Scientist: The target is a HicB family protein from Variovorax, possibly just one domain of it: MRHSQKHRGKTIVVHARHREHRHGYAWTYSVEELPAIAGCGITGDDPGAREIALRQAMCAARRAIDQLDEARIPPGGGTPGLAMG

The starting antibody Fv is: VH: EVQLQESGPSLVKPSQTLSLTCSVTGDFASFVALSWIRKFPGNKLEYMGYIFFDGRTRYHPSLKSRISITRDTSKNQHYLQLSSVTTEDTATYYCANKVFEYWGEGTLVTVSA VL: DIVLTQSPATLSVTPGDSVSLSCRASQSVSIYLHWYQQKSHESPRLLIKYASTLESGIPSRFSGSGSGTDFTLSINSVETEDFGMYFCQQLLTYPITFGGGTKLEIK

This is the structural model for those sequences.
């Protein structure tokens, strides 16, 4: 299932899946129009953890877009929400 | 961690279709948005296109009429097809994740009569 | 397409030397410039992301600087394992493009 939204003219796509043989959920985000903007993270197993993971991914993507648009050129280099891993 | 491995024939005749597979293993294997890149003789790298983890694709404009990138999510495999090949398509072909942190080993494909 | 021009094409050095490799973009790519090392018969290895962020596991003798159109990869005190090809890559916009490479070779 695809979870996406538009934010400032950019298309955010997020995914979350329970980690195989491991605790918690893994999430990713990507921005279709911006090749360098993607990120990932992990949540725990608390009730509603998948929805929390999707919300975290979406928030991280919106922050990454906001930082780029407002800076016009460099967002804060090395920002975790802009780097994979 | 993610591991990528290309496979397919090493020799293709002109006018045929080049077909390669990239197999993905490790954590996040089902979430990998995957790119194909080739390196020509003379060390020139060319980005070919990618497939998003929801199946949508984006191709380099110069290849758009000949390229197809697809995937099988149940096998964590991604496929490159390049039609109507010529000797100018001789290159080492790589798959990599969207941010290019993980690369496959590469596979040399020679297009020759 | 954004053209990345790397210079010099070849750089011959003795181990222990410090070097700088240049990448110039035909238009601004902000900080969305990555650097890769590729040794013979190996795949590219990410060294620097976002112009200046060192990738995990890469020795601290590597560093990157620049933004916009002018970028530099620096290697402080080259070691024998550092010889090979170095490529820059822009990821600001599609299509993603690579520089022509700089060959770092032993003098």
């Amino acid at each position: 299932m695809r979870h996406s939204q538009k934010h400032r003219g950019k298309t955010i796509v997020v995914h979350a899946r329970h980690r195989e043989h491991r605790h918690g959920y893994a999430w990713t985000y990507s921005v279709e129009e911006l090749p360098a903007i993607a990120g990932c993270g992990i949540t725990g197993d608390d009730p509603g953890a998948r929805e929390i993971a999707l919300r975290q991914a979406m928030c991280a993507a919106r922050r990454a877009i906001d930082q780029l648009d407002e800076a016009r050129i460099p967002p804060g280099g090395g920002t975790p929400g802009l780097a994979m891993g | 961690e993610v591991q990528l491995q290309e496979s397919g024939p090493s020799l293709v005749k002109p006018s045929q279709t080049l077909s390669l597979t990239c197999s993905v293993t490790g954590d996040f294997a089902s979430f990998v948005a995957l790119s194909w890149i080739r390196k020509f003789p003379g060390n020139k790298l060319e980005y070919m296109g990618y497939i998003f983890f929801d199946g949508r694709t984006r191709y380099h404009p110069s290849l758009k009429s000949r390229i197809s990138i697809t995937r099988d999510t149940s096998k964590n495999q991604h496929y490159l097809q390049l039609s109507s090949v010529t000797t100018e398509d001789t290159a080492t072909y790589y798959c990599a994740n969207k941010v290019f942190e993980y690369w496959g080993e590469g596979t040399l494909v020679t297009v020759s009569a | 397409d954004i053209v990345l021009t790397q210079s010099p094409a070849t750089l011959s050095v003795t181990p222990g030397d410090s070097v700088s490799l240049s990448c110039r973009a035909s238009q601004s790519v902000s900080i969305y410039l990555h650097w890769y090392q590729q040794k013979s018969h190996e795949s590219p290895r990410l060294l620097i992301k976002y112009a200046s962020t060192l990738e995990s596991g890469i020795p601290s003798r590597f560093s990157g600087s620049g933004s916009g159109t002018d970028f530099t990869l620096s290697i402080n005190s080259v070691e024998t394992e550092d010889f090979g090809m170095y490529f820059c890559q822009q990821l600001l916009t599609y299509p993603i493009t690579f520089g022509g490479g700089t060959k770092l070779e032993i003098k």

How does it sit?

Colleague: Every structure and outcome here is computed by prediction rather than measured. Numbering is sequential along each chain, and residues without VH or VL are the target's.

VH covers the target's strands, with VH Phe31 on Arg17, Ala26 and Thr28, and VH Phe52 on Val13 and Ser30. VL gathers around the loop carrying Pro35 and Ala36.

Scientist: Take phenylalanine in place of VH Glu101, which has no steady contact, and valine in place of VL Ile31, which rests on Pro74. Should they be avoided?

Colleague: Not necessarily; predicted binding is about the same. The pose shifts and neither new residue holds a contact, so the Pro74 contact seems dispensable. The starting design remains the current lead.

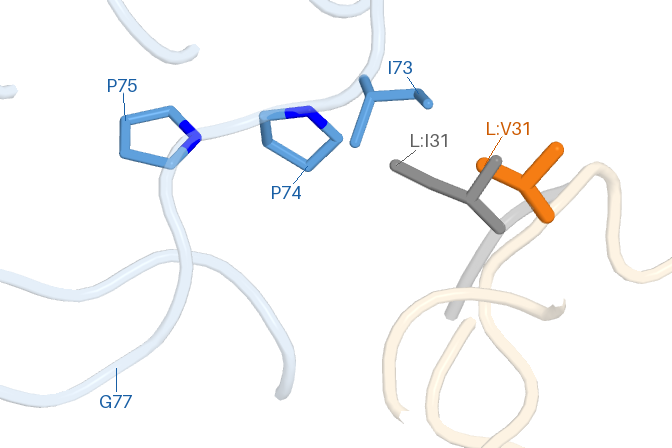
Valine in place of VL Ile31 near Pro74 and Pro75, with the old side chain gray, the new one orange and the target's residues blue. In every panel, a dashed line is a polar contact in that particular model; the text goes by what most predictions agree on, which may be fewer bonds.

Scientist: VH Ser30 grazes Arg17, and VH Phe31 lies on Arg17, Ala26 and Thr28. Will the target be bound less tightly with aspartate in place of VH Ser30 and valine in place of VH Phe31?

Colleague: No, more tightly in the prediction, and this becomes the current lead. VH Asp30 only brushes Arg17, while VH Val31 keeps Ala26 and Thr28. The pose shifts, bringing VH Phe28 onto Cys40 and Gly41. A smaller side chain may let CDR-H1 settle against the strands, but the credit belongs to the pair.

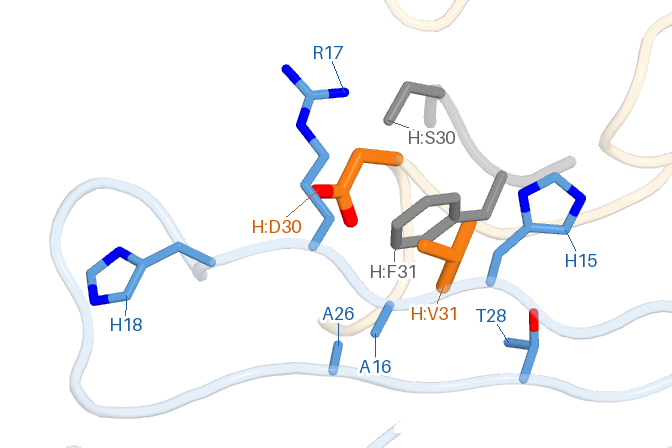
Aspartate in place of VH Ser30 and valine in place of VH Phe31, near Arg17, Ala26 and Thr28.

Scientist: VH Asp54 touches His15 and forms a salt bridge with Arg2; VL Tyr94 sits on Pro35. Do threonine in place of VH Asp54 and arginine in place of VL Tyr94 push affinity up or down?

Colleague: Down, as computed, so we keep the current lead. No reliable pose emerges. Losing either the charge pair or the ring against proline could be responsible.

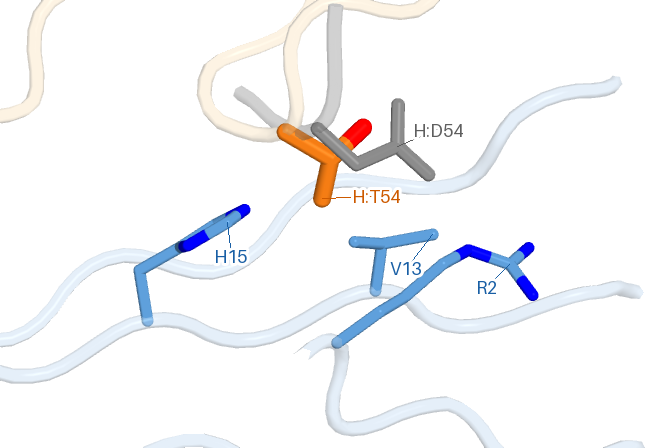
Threonine in place of VH Asp54, laid onto the earlier design's pose, near Arg2, Val13 and His15.

Scientist: How would you categorise proline in place of VH Phe53, which contacts His15 and Thr28, with isoleucine in place of VL Leu92, which skims Glu33, Leu34 and Pro35?

Colleague: Affinity-enhancing in the model, and both enter the current lead. Each keeps its predecessor's contacts, while VH Phe52 gains Val14, Thr28 and Tyr29. Compact, rigid proline may help seat that neighboring ring, though neither mutation is isolated.

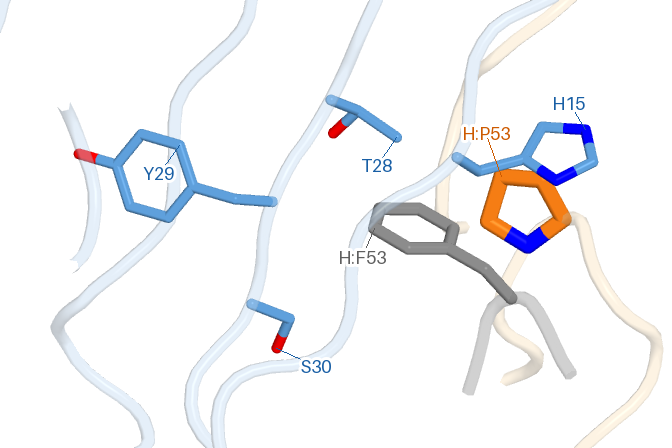
Proline in place of VH Phe53, near His15, Thr28, Tyr29 and Ser30.

Scientist: Should valine in place of VL Tyr94, the ring on Pro35, be avoided?

Colleague: Yes, predicted binding drops sharply, and the mutation is discarded. The complex has no dependable pose. Aromatic rings stack well against proline, and a short, branched side chain probably cannot supply that surface.

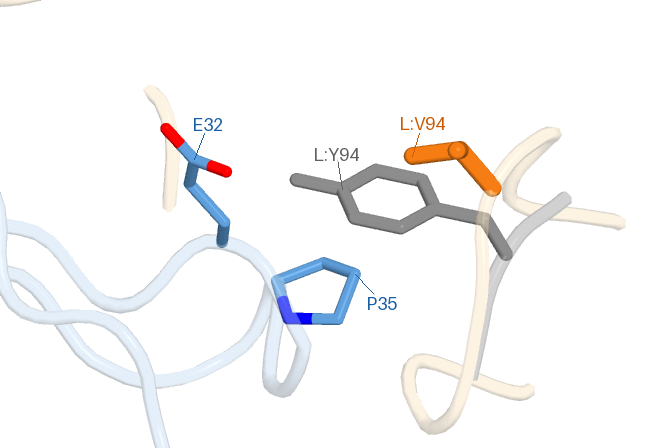
Valine in place of VL Tyr94, near Glu32 and Pro35.

Scientist: VH Val31 rests on Ala26 and Thr28. Will the target be held less tightly with glutamine in place of VH Val31?

Colleague: Yes, far less tightly in the prediction, so valine stays. With no trustworthy pose, I can only infer that a longer, polar side chain suits this close packing against the strand poorly.

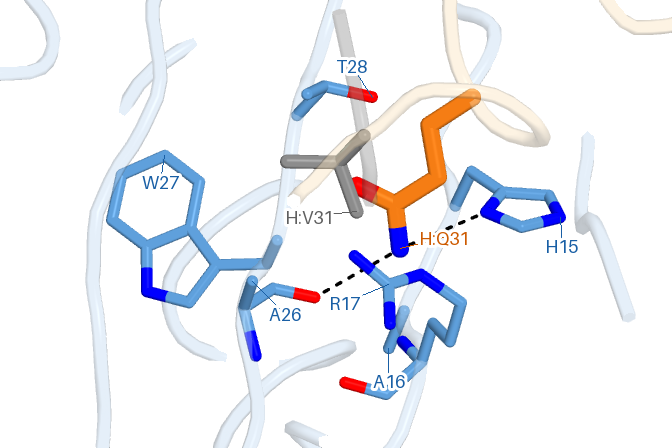
Glutamine in place of VH Val31, near Ala16, Ala26, Trp27 and Thr28.

Scientist: In the current lead, VH Asp30 forms a salt bridge with Arg17 and a hydrogen bond to the backbone of Glu20, despite their like charges. Which way does serine in place of VH Asp30 move affinity?

Colleague: Down, the model suggests, so aspartate is retained. Serine touches Arg17 but makes neither bond, and VH Phe52 loses Val14, His15 and Thr28. The carboxylate seems to help position the binder on the strands.

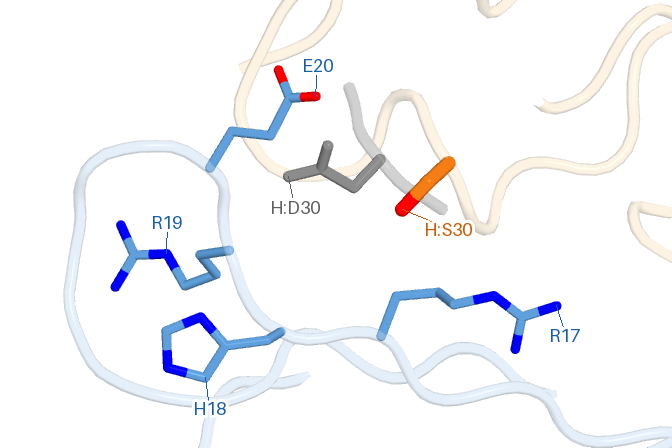
Serine in place of VH Asp30, near Arg17, Arg19 and Glu20.

Scientist: Categorise lysine in place of VH Tyr50, which grazes Ser30, plus tryptophan in place of VL Tyr32, which contacts Ala36 and Leu68.

Colleague: Predicted to be affinity-reducing; neither is kept. The lysine just reaches Pro35, and the tryptophan adds Ile37 and Pro75. But the pose shifts, and VH Phe52 leaves Val13, Val14 and His15. The added contacts apparently don't repay that loss.

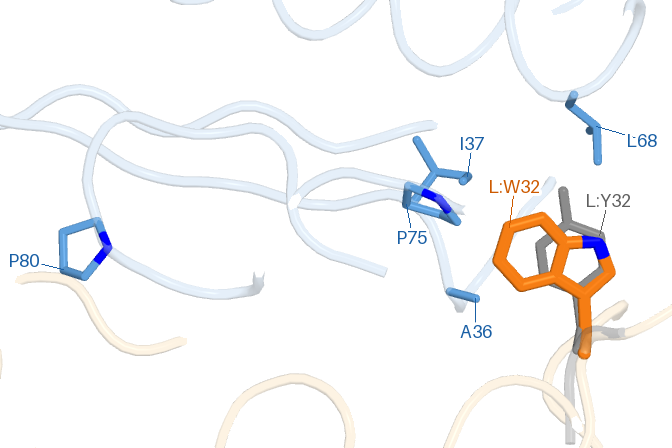
Tryptophan in place of VL Tyr32, near Ala36, Ile37, Leu68 and Pro75.

Scientist: VH Phe28 covers Cys40, Gly41 and Ile42, and VH Arg58 hydrogen-bonds to the backbone of Glu32. Should we avoid tyrosine in place of VH Phe28 with glycine in place of VH Arg58?

Colleague: Yes, computed binding falls, and the current lead stands. The tyrosine misses Gly41, glycine makes no steady contact, and VH Phe52 loses part of its footprint as the pose moves. Either the added hydroxyl or the missing hydrogen bond might be the cause.

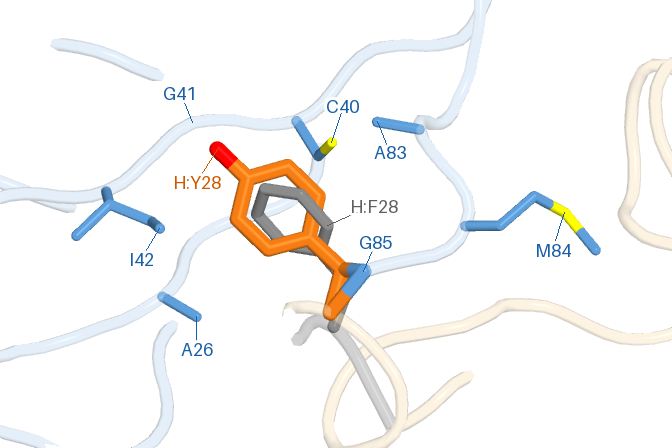
Tyrosine in place of VH Phe28, near Cys40, Gly41 and Ile42.

Scientist: VH Tyr50 lightly touches Ser30, while VL Tyr50 hydrogen-bonds to the backbone of Ala36. Is the target bound less tightly with threonine in place of VH Tyr50 and alanine in place of VL Tyr50?

Colleague: Yes, less tightly as modelled, so both tyrosines stay. Neither replacement holds a contact, and the shifted pose takes VH Phe52 off Val13, Val14 and His15. Alanine's side chain cannot make that hydrogen bond, which plausibly contributes.

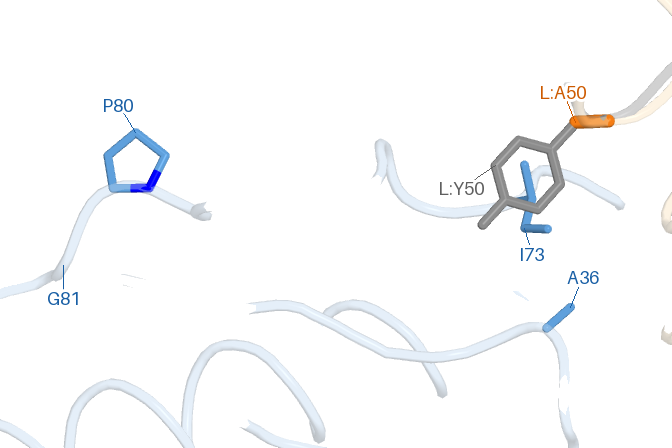
Alanine in place of VL Tyr50, near Ala36, Ile73 and Pro80.

Scientist: VH Phe52 spans Val13 to His15 and Thr28 to Ser30, and VL Tyr94 meets Pro35. I'd welcome your opinion on leucine in place of VH Phe52 with serine in place of VL Tyr94: up or down?

Colleague: Predicted affinity goes down, and we keep neither. In the altered pose, serine still touches Pro35, but leucine merely brushes Tyr29, Ser30 and Ala38. A flat ring probably bridges the strands better, though the lost tyrosine may matter too.

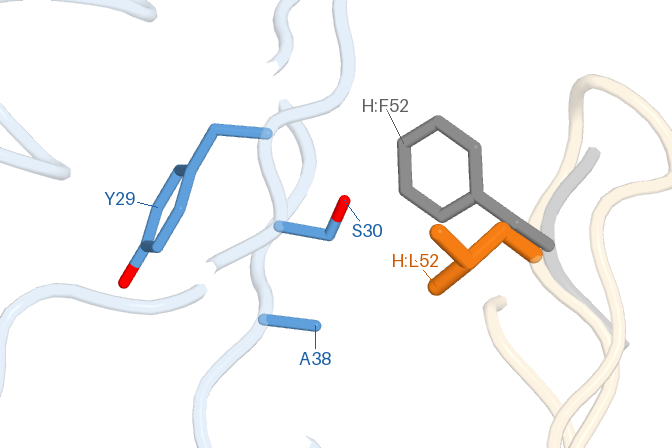
Leucine in place of VH Phe52, with the old binder laid onto the new pose, near Tyr29, Ser30 and Ala38.

Scientist: Where would you class methionine in place of VH Arg58, which bonds to the Glu32 backbone, with histidine in place of VL Tyr32, which lies on Ala36 and Leu68?

Colleague: Strongly affinity-reducing in the prediction, leaving the current lead unchanged. Methionine settles on Pro35 without the hydrogen bond, histidine scarcely reaches Leu68, and the pose shifts, pulling VH Phe52 from Val13, Val14 and His15. The smaller, more polar ring may suit Leu68 poorly, but the two effects can't be separated.

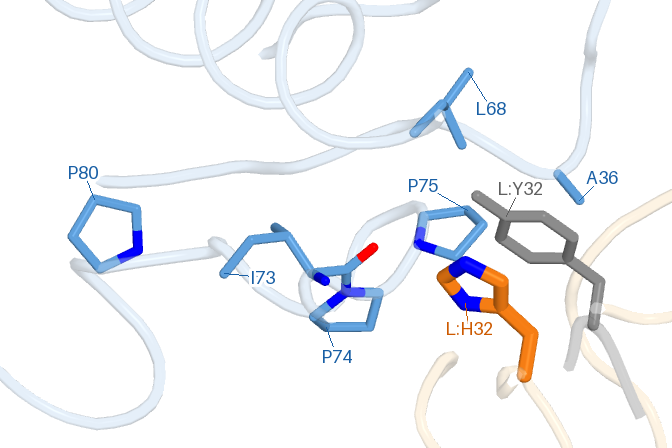
Histidine in place of VL Tyr32, near Ala36, Leu68 and Pro75.

Scientist: VH Arg56 touches Val13, forms a salt bridge with Glu32 and sits near the like-charged Arg2. Should glutamate in place of VH Arg56 be avoided?

Colleague: No, it boosts predicted binding and joins the current lead. Glutamate gives up Val13 and Glu32 and lies against Arg2. Relieving the repulsion there probably outweighs the lost salt bridge.

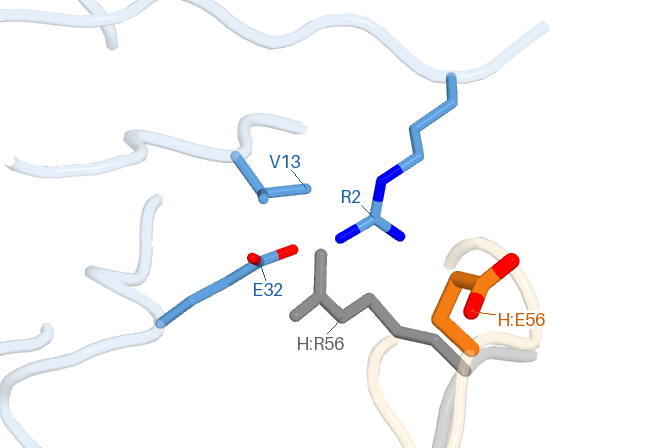
Glutamate in place of VH Arg56, near Arg2, Val13 and Glu32.

Scientist: VL Tyr94 still rests on Pro35. Will the target be bound less tightly with arginine in place of VL Tyr94, this time alone?

Colleague: Yes, much less tightly by prediction, so tyrosine remains. No convincing pose appears. Every design that replaces this ring fares worse, suggesting that Pro35 favors an aromatic partner.

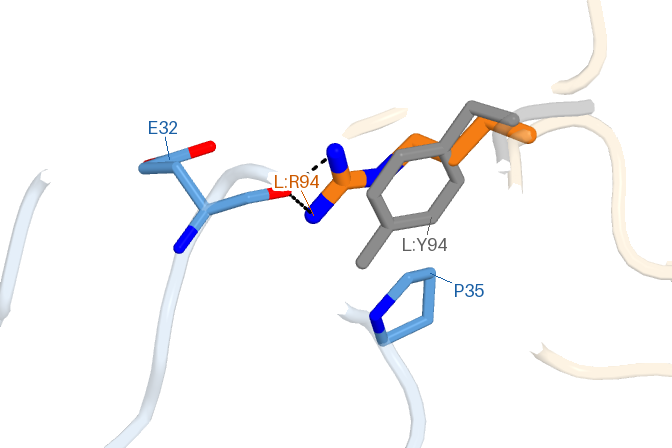
Arginine in place of VL Tyr94, near Glu32 and Pro35.

Scientist: VL Tyr32 now leans on Leu68. Does phenylalanine in place of VL Tyr32 raise or lower affinity?

Colleague: Neither, it seems from the model, and the current lead keeps tyrosine. Phenylalanine contacts Ala36 and Leu68, so the hydroxyl looks unnecessary.

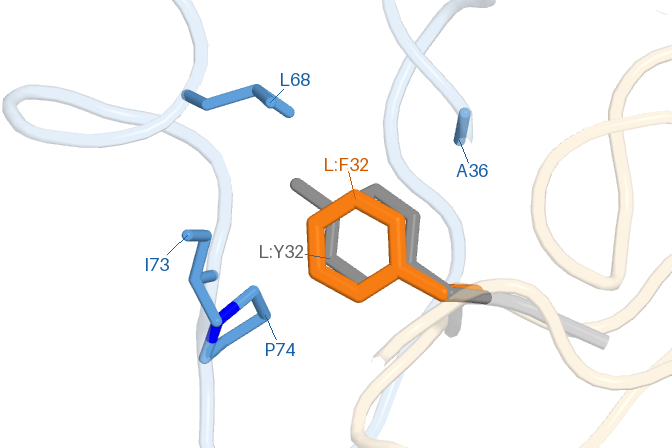
Phenylalanine in place of VL Tyr32, near Ala36 and Leu68.

Scientist: Categorise leucine in place of VH Val99, which touches Ala38 from CDR-H3.

Colleague: Affinity-enhancing, as computed, and it enters the current lead. Leucine reaches Ala36 as well as Ala38, and VL Leu91 regains a backbone hydrogen bond with Ala36. The longer nonpolar side chain probably fills space beside that loop and steadies it.

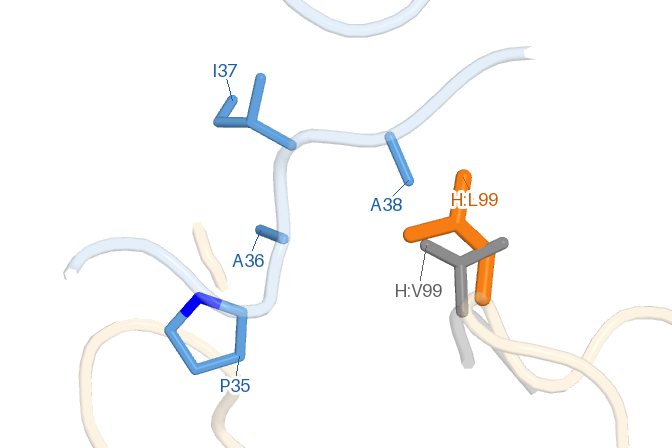
Leucine in place of VH Val99, near Pro35, Ala36 and Ala38.

Scientist: Which design is best overall?

Colleague: That one, predicted to bind far better than the start, with a confidently modelled interface. It carries VH Asp30, VH Val31, VH Pro53, VH Glu56, VH Leu99 and VL Ile92: VH: EVQLQESGPSLVKPSQTLSLTCSVTGDFADVVALSWIRKFPGNKLEYMGYIFPDGETRYHPSLKSRISITRDTSKNQHYLQLSSVTTEDTATYYCANKLFEYWGEGTLVTVSA VL: DIVLTQSPATLSVTPGDSVSLSCRASQSVSIYLHWYQQKSHESPRLLIKYASTLESGIPSRFSGSGSGTDFTLSINSVETEDFGMYFCQQLITYPITFGGGTKLEIK

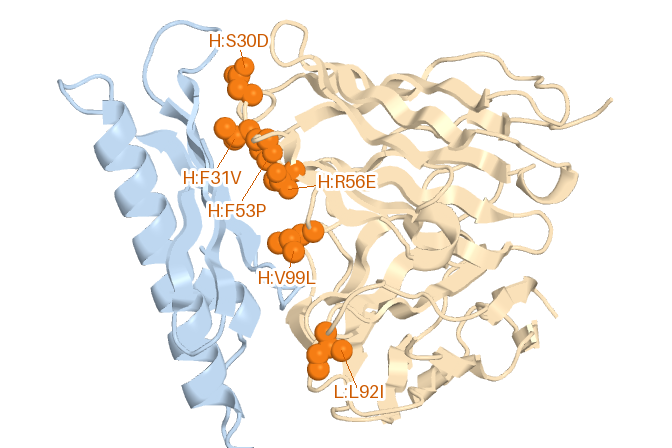
The whole final complex, with the target pale blue, the binder pale orange and side chains that differ from the start as orange spheres.

Scientist: So what does this target want from a binder?

Colleague: The predictions favor close packing on its strands: an aromatic VH Phe52 across Val13 to His15 and Thr28 to Ser30, compact VH Val31 and VH Pro53 beside it, and VH Phe28 over Cys40 to Ile42. They favor acidic side chains near its arginines, with VH Asp30 by Arg17, and VH Asp54 and VH Glu56 by Arg2.

Around Pro35 to Ala38, they favor the ring of VL Tyr94 and the nonpolar reach of VH Leu99, with tyrosine or phenylalanine at VL 32 against Leu68. The hydrogen bonds from VL Tyr50 and VH Arg58 to the target's backbone look worth keeping, though neither is tested alone.

They disfavor replacing VL Tyr94, putting glutamine at VH 31, placing positive charge beside Arg2, and adding contacts at the price of pulling VH Phe52 off the strands.